The target was the C-terminal ligand-binding domain-containing protein of the TetR/AcrR transcriptional regulator family from Oscillatoriales, possibly a single domain of it. Its site was a mostly helical surface mixing hydrophobic and polar side chains.

Target sequence: MASRAGVGKTTIYRWYNSKEELVADAIESLRQDVVLPETGNLWKDIDALIESAAQITLNPLGRQTVASIVSTASNHPRFAEIYWTKYLQPRRQAFSIVLERAKKRGEIQADIDPNLVFDTISGIMLYTLIFPPANESWETYIRRVLTFLLRS

Starting design, a 72-residue minibinder: MKEILKELKKRLKEAKKNKNSPALQIALLFGYVAALWWAADNEDVLEFAKEVKKEYKEVKKKKKKKKKKKKK

Computed backbone of the complex, before any changes:
């Protein structure tokens, strides 16, 4: 029985095989510079974030790409993890920063959970890929949902 | 699969010609093809995904060079 004496703390890096590297590269290419607006006004910052999301969501190829990614992620947890890590998490963090600044300015209640708001609006954005709003622009609809979520 | 790839190759040609945002268009196609490859595990899809990756890298290089020239 061999002892593994002397094994020190190892910095853990996430390893990707060649298939996963290609997917990570593809998802990284979708990651624009993460928009982090800082206007001092919640709703101006929110509108900038909505405009950024619209570039992908309202793009006909973007709708098709997002649907393909979500379909694949639903059956393949490792694929979903790459999408989360390389695309969603950075955007979730930027959104959280915007809302935390708004809390400090007193524009929204201190007990609002920015991650929950982001997850909720992300789900609604996916819903609109199939059932787009009929009587208002996509941006107006998303803003109206955020107004509802942030009123508390 | 051959008909799907024929259509995707046409979309790549159109994306390269896009005057407003060719980098975004190629990136969207890259994401689509990568997800398709993961699900289908098809060699022809993989080869096309590698081609789209190459085209994305080339359009990004052109944007970087254009930005450097304009700074002067």
């Amino acid at each position: 029985m061999a002892s593994r004496a002397g094994v020190g703390k190892t910095t853990i890096y996430r390893w990707y095989n060649s298939k996963e590297e290609l997917v990570a590269d593809a998802i990284e290419s979708l990651r624009q510079d993460v928009v982090l607006p800082e206007t001092g006004n919640l709703w101006k910052d929110i509108d900038a974030l909505i405009e950024s999301a619209a570039q992908i969501t309202l793009n006909p190829l973007g709708r098709q790409t997002v649907a393909s990614i979500v379909s694949t992620a639903s059956n393949h947890p490792r694929f979903a993890e790459i999408y989360w890590t390389k695309y969603l998490q950075p955007r979730r963090q930027a959104f959280s920063i915007v809302l935390e600044r708004a809390k400090k300015r007193g524009e929204i209640q201190a007990d609002i959970d920015p991650n929950l708001v982001f997850d909720t609006i992300s789900g609604i954005m996916l819903y609109t890929l199939i059932f787009p709003p009929a009587n208002e622009s996509w941006e107006t609809y998303i803003r109206r949902v955020l107004t509802f979520l942030l009123r508390s | 699969m051959k008909e799907i790839l024929k259509e995707l190759k046409k979309r790549l040609k159109e994306a390269k010609k896009n005057k407003n945002s060719p980098a975004l268009q190629i990136a969207l196609l890259f994401g689509y093809v990568a997800a398709l490859w993961w699900a289908a595990d098809n060699e022809d899809v993989l080869e096309f995904a590698k081609e789209v990756k190459k085209e994305y890298k080339e359009v990004k290089k052109k944007k970087k060079k254009k930005k450097k020239k304009k700074k002067k």

Binder helix 2 supplied most of the initial interface, reaching from target L61 to target K19 and F79. All structures and outcomes here were computed, and none was tested experimentally. Each trial mutated the reference, the best design up to that point.

Trial 1, L24F+L29Q, changed leucines that grazed target Q32, Q55 and N59, and target L61 and T65, respectively. The pair was predicted to be damaging. No reliable pose emerged, so contacts could not explain why.

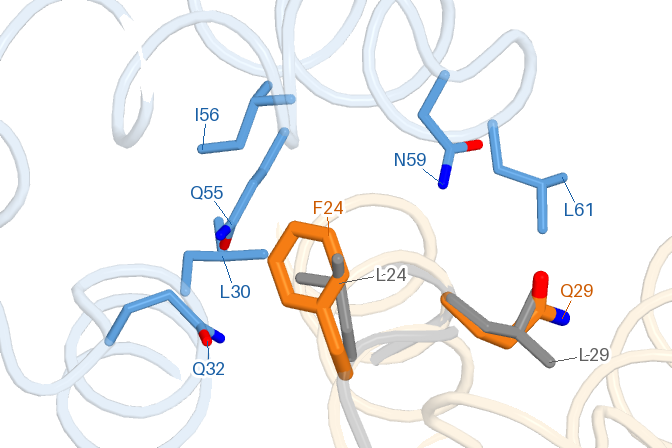
L24F+L29Q near target Q55, N59 and L61, with old side chains gray, new ones orange and target residues blue. Throughout, dashed lines are the polar contacts of just the one model drawn; the text counts only contacts that most of the models share.

In trial 2, Y32G+Y56L replaced one tyrosine lying against target Q64, T65 and S68 and another against target S29. The variant was a far poorer predicted binder and could not be placed with confidence. Lost aromatic packing, or a helix loosened by glycine, may have been responsible.

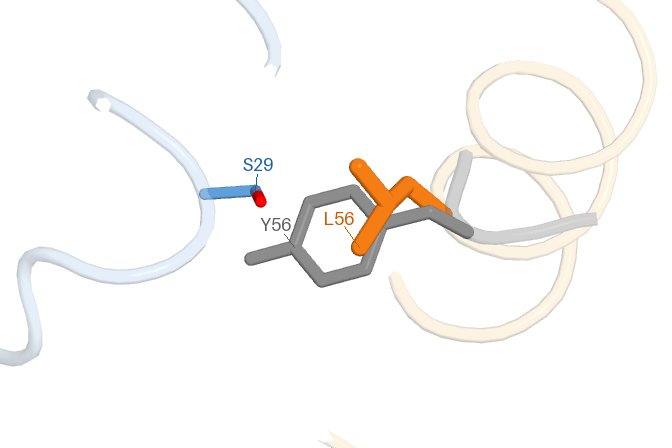
Y56L beside target S29, with the variant overlaid on the earlier pose.

Trial 3 was R11G+A27V+L36F. The arginine had hydrogen-bonded to target Q64, the alanine met target S29, and the leucine brushed target S68. Binding was predicted to be much weaker. The pose was uncertain, leaving the cause open.

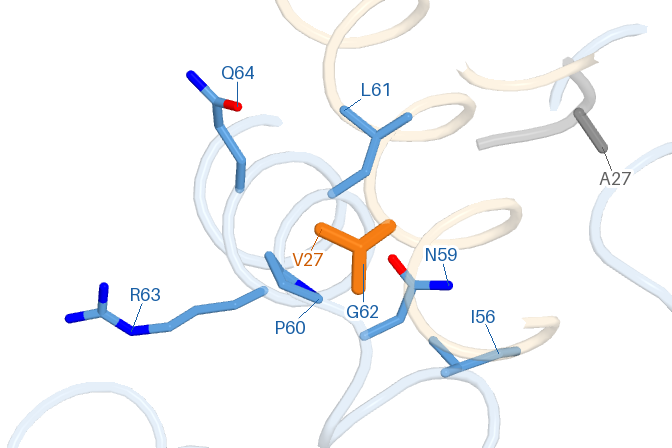
A27V overlaid on the earlier pose, with target N59, L61 and Q64.

Trial 4 combined G31V+A35I+K60R. Binder G31 had scarcely reached target A26, L30, T65 and I69, binder A35 sat against target S68, I69 and F79, and binder K60 had no stable partner. The set was predicted to be strongly advantageous and became the reference. Valine packed against the glycine's neighbours and target I27, isoleucine kept the alanine's partners, and arginine formed a salt bridge with target D33. Binder L24 and L28 also gained target I56. Larger nonpolar side chains probably filled spare room, although no mutation could be credited alone.

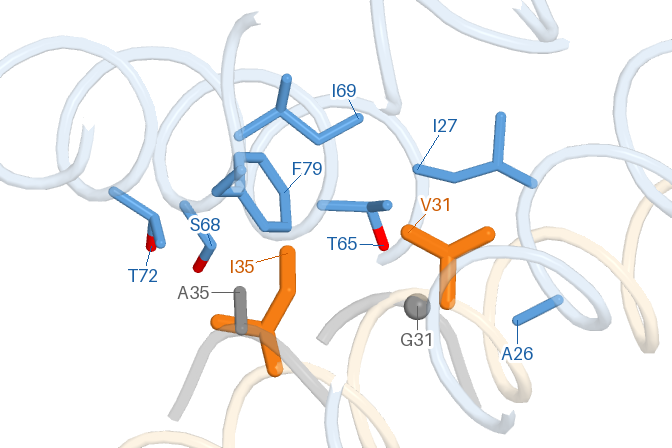
G31V+A35I among target A26, I27, I69 and F79.

Trial 5 introduced Q25V+L28P+A34I. The glutamine had skimmed target Q55, N59 and L61, the leucine nestled among target L30, I56, L61, G62 and T65, and the alanine touched target L22 and V23. This design was predicted to bind far more weakly. Valine only grazed target N59 and isoleucine added target A26, while proline lost packing against target I56, L61 and T65. Proline plausibly underfilled this patch and strained the helix.

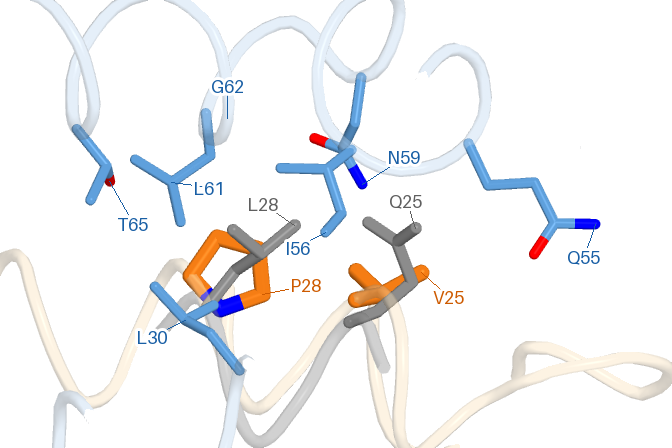
Q25V+L28P near target L30, I56, N59 and L61.

Trial 6, P22A+Q25N, altered a proline without lasting target contact and the same loosely engaged glutamine. The result was a poorer predicted binder. Alanine found no partner and asparagine hydrogen-bonded to target N59, but binder L28 lost target I56, perhaps outweighing the new bond.

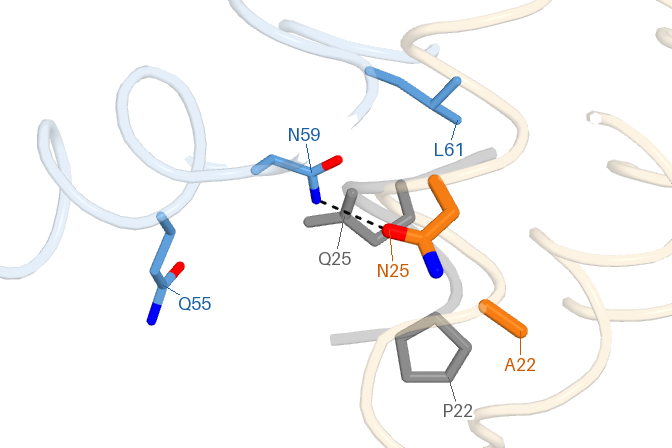
P22A+Q25N with target Q55, N59 and L61.

In trial 7, A27S+W37Y replaced an alanine on target L30 and a tryptophan on target S18, K19 and L22. Predicted to bind more tightly, this variant became the reference. Serine touched target S29 as well as L30, and tyrosine retained target K19 and L22. These small shifts did not clearly explain the gain.

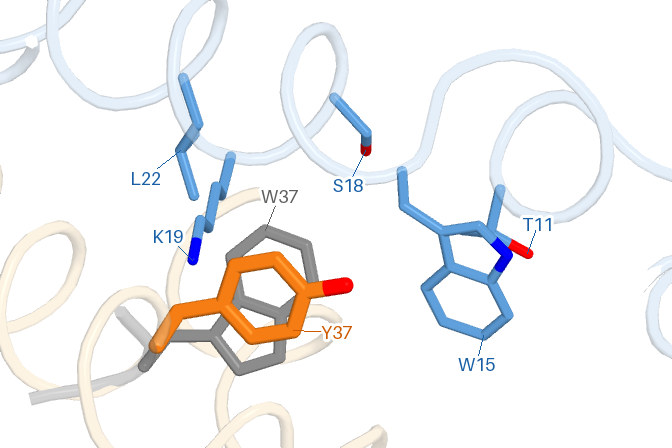
W37Y beside target S18, K19 and L22.

Trial 8 was R11V+A39E+K54M. Of the old residues, only the arginine had a steady contact, its hydrogen bond to target Q64. The combination was predicted to be advantageous and was carried forward. Valine rested on target L61, glutamate hydrogen-bonded to target T72, and methionine lay against target W15. Together they probably helped by widening the interface.

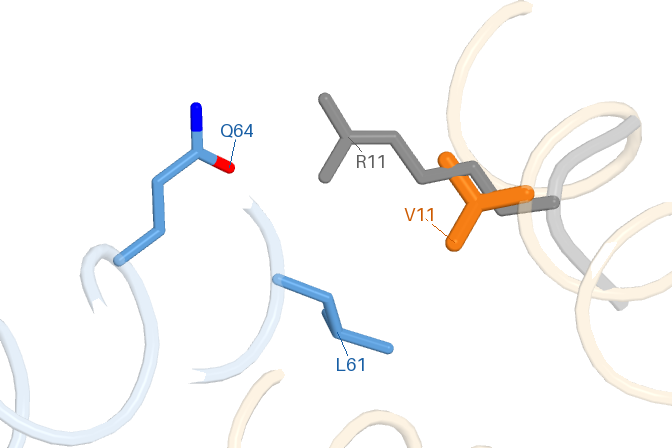
R11V with target L61 and Q64.

Trial 9, L28Y+L29H+Y56L, changed the leucine among target L30, I56 and T65, its neighbour on target L61, and the tyrosine hydrogen-bonded to target D33 and the S29 backbone. Weaker binding was predicted. The new tyrosine lost packing against target T65, histidine had no stable contact, and leucine merely brushed target S29. New hydrogen bonds from binder R60 to target S29 and Q32 apparently did not compensate.

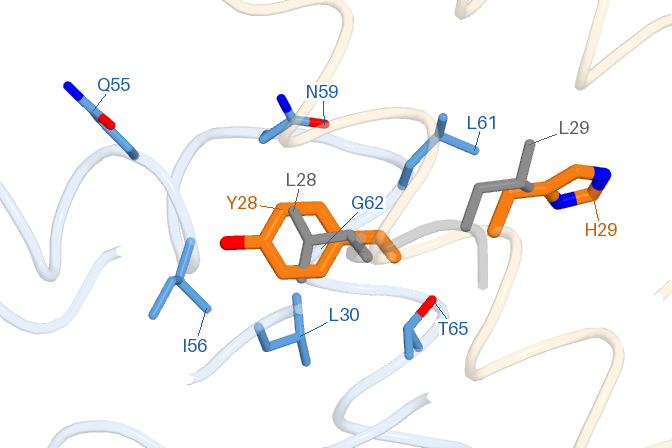
L28Y+L29H near target I56, L61 and T65.

Trial 10 made Q25H+L29Y+I35Y, where glutamine had grazed target N59, leucine met target L61, and isoleucine lay on target S68, I69 and F79. It was predicted to be severely damaging. Histidine hydrogen-bonded to target N59 and binder Y29 kept target L61, but binder Y35 retained only target S68. Its ring may have been too bulky, as binder L28 also lost its backbone hydrogen bond to target T65.

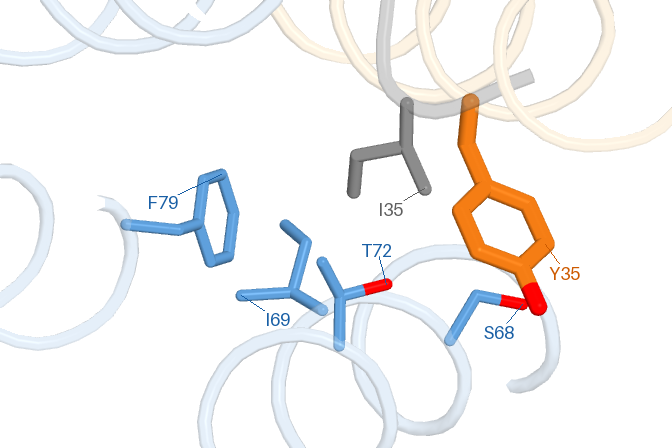
I35Y with target S68, I69, T72 and F79.

Trial 11, Q25N+S27G+K68A, involved the glutamine near target N59, the serine on target L30, and a lysine with no steady partner. It gave a poorer predicted binder. Asparagine again bonded to target N59, glycine hardly reached target L30, and alanine remained unengaged. Binder L24 and L29 lost packing and binder Y56 its hydrogen bond to target D33, suggesting a looser fit.

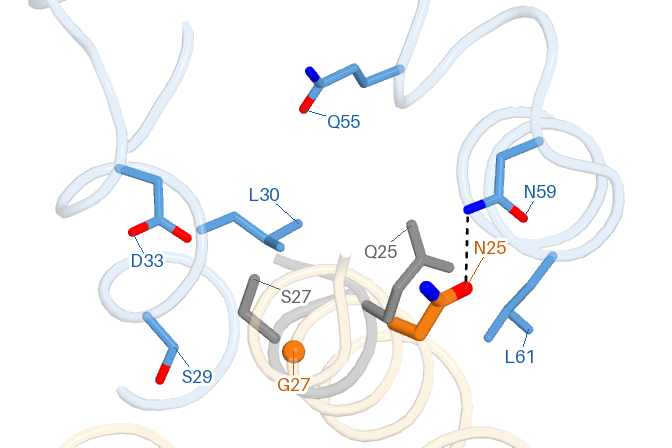
Q25N+S27G near target S29, L30 and N59.

In trial 12, L24A+F30I replaced a leucine on target Q55 and I56 and a phenylalanine spanning target L22, D25, A26 and S29. Predicted binding weakened greatly. Alanine made no lasting contact and isoleucine reached only target A26, so the smaller side chains probably left too much surface uncovered.

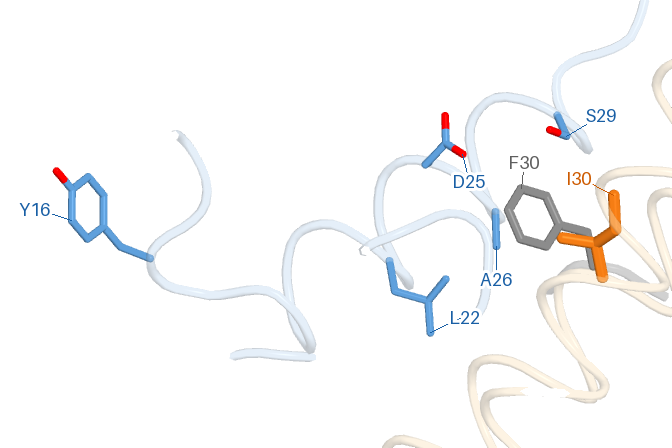
F30I beside target L22, D25, A26 and S29.

Trial 13, L28K+K53E, changed the leucine in the patch around target L30 and a lysine that touched target W15 and paired with target D25. The mutations were predicted to be damaging. The new lysine hydrogen-bonded to target N59 and the Q55 backbone but lost packing on target L30, G62 and T65, while glutamate sat close to target D25. Both lost packing and charge repulsion were plausible causes.

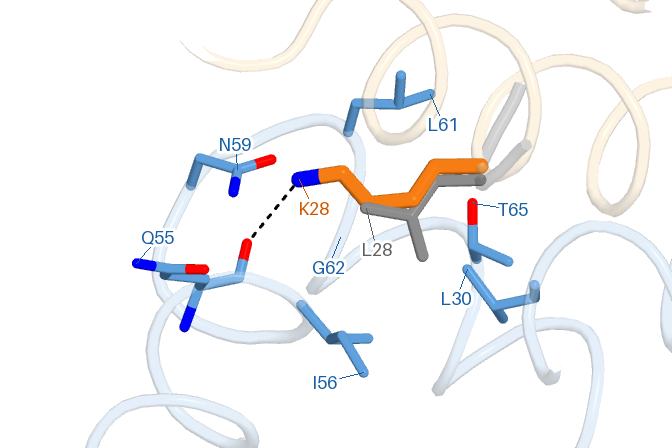
L28K among target L30, Q55, I56 and N59.

Trial 14 applied L46V+Y56F to a leucine grazing target L22 and the tyrosine bonded to target S29 and D33. This variant was predicted to bind more weakly. Valine only skimmed target I12 and L22, and phenylalanine stayed on target S29 without the hydrogen bonds. The missing hydroxyl was the likeliest explanation.

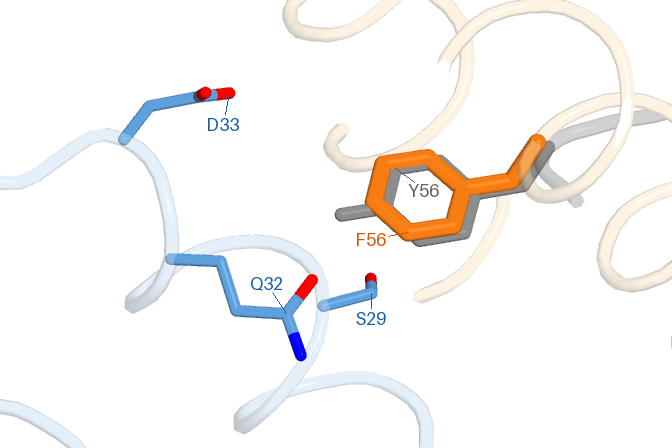
Y56F with target S29, Q32 and D33.

Trial 15 was S27I+Y37A+E39S. Serine had touched target L30, tyrosine covered target K19 and L22, and glutamate bonded to target T72. A poorer predicted binder resulted. Isoleucine added target S29 and Q32, but alanine scarcely met target K19 and the new serine had no steady partner. The losses from shortening presumably exceeded the gains.

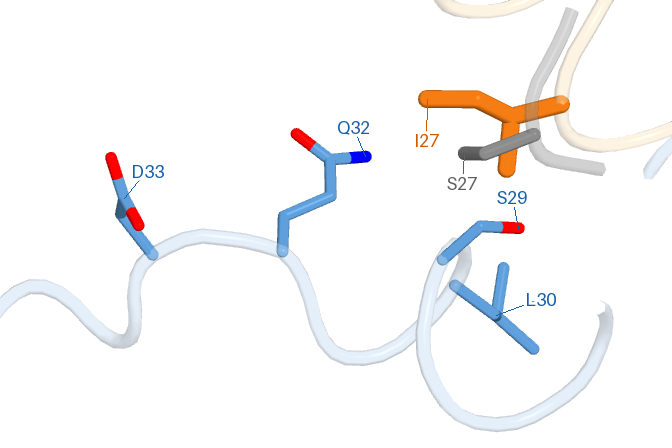
S27I near target S29, L30 and Q32.

Trial 16, S27R+Y32F+Y56F, replaced the serine on target L30, one tyrosine on target Q64 and S68, and another bonded to target S29 and D33. The set was predicted to be damaging. Arginine formed a salt bridge with target D33, while binder F32 kept only target Q64 and binder F56 only target S29. Removing the hydroxyls may have cost more than the bridge returned.

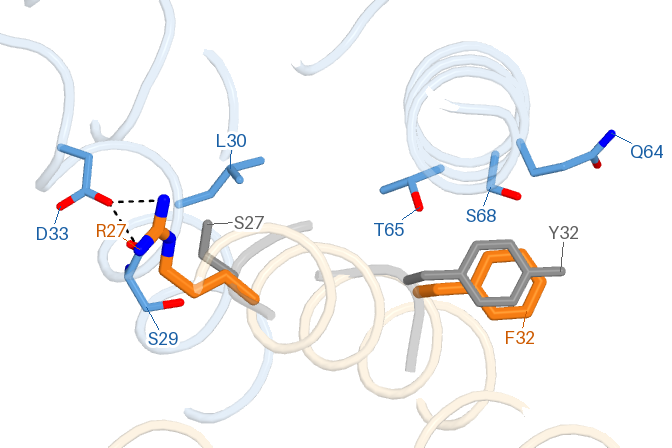
S27R+Y32F with target L30, D33, Q64 and S68.

In trial 17, F30I+K50Y changed the phenylalanine lying between target L22 and S29 and a lysine on target W15. Binding was predicted to weaken. Isoleucine again held only target A26, while tyrosine spread over target V7, T11, I12 and W15, and binder E43 paired with target K9. These outlying gains seemingly could not replace the phenyl ring.

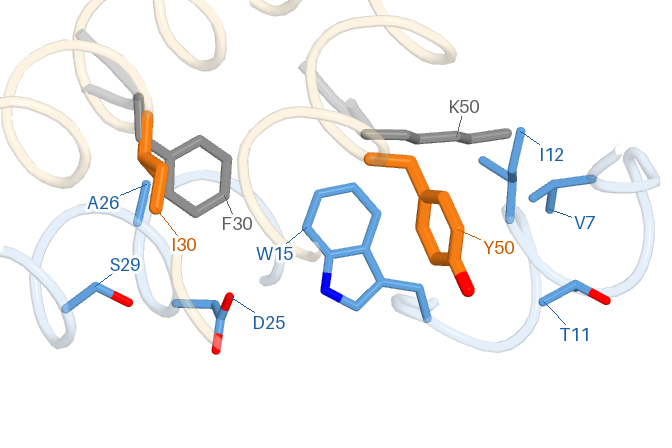
F30I+K50Y near target I12, W15 and A26.

Trial 18 combined S27D+I35E+K53S. Serine had rested on target L30, isoleucine on target S68, I69 and F79, and lysine had bridged to target D25. The variant was a much poorer predicted binder. Aspartate approached the like-charged target D33, glutamate hydrogen-bonded to target S68 and T72 but left I69, and the new serine traded the salt bridge for target Y16. Repulsion and a charge in a partly hydrophobic pocket probably both contributed.

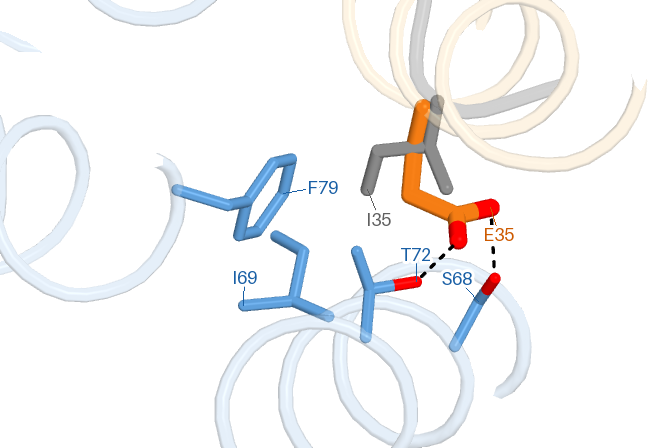
I35E among target S68, I69, T72 and F79.

The best design overall came from trial 8 and carried R11V+A27S+G31V+A35I+W37Y+A39E+K54M+K60R. It was a far better predicted binder than the start, with a confidently modelled interface.

Final sequence: MKEILKELKKVLKEAKKNKNSPALQISLLFVYVAILYWEADNEDVLEFAKEVKMEYKEVRKKKKKKKKKKKK

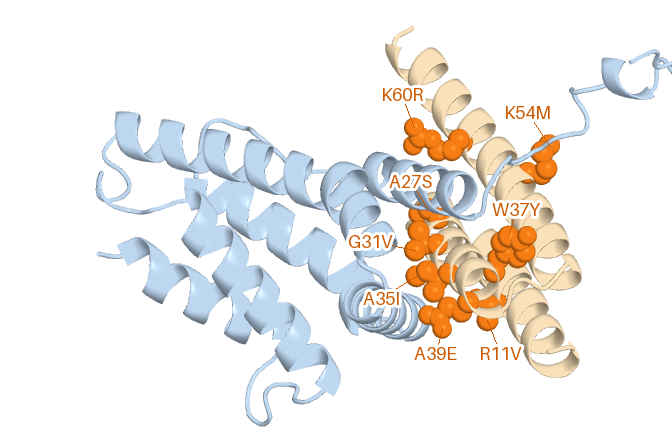
The final complex, with the target pale blue, the binder pale orange and side chains differing from the start as orange spheres.

The predictions favored a nonpolar core on binder helix 2: leucine at 28, phenylalanine at 30, and medium branched side chains at 31 and 35 facing target I69. Binder L24, Y32, Y37 and W38 extended this face, although W38 was never varied. Around it, the favored design had a small serine at 27, a hydrogen-bond acceptor at 39 for target T72, and nonpolar residues at 11 and 54 for target L61 and W15. On helix 3, the models preferred tyrosine with its hydroxyl at 56 and positive charges at 53 and 60, opposite target D25 and D33. Because mutations always came in groups, each preference remained an inference. The predictions argued against acidic residues near those aspartates, proline, lysine or tyrosine at binder position 28, a large ring or a charge at 35, and swapping the interface aromatics for smaller nonaromatic residues.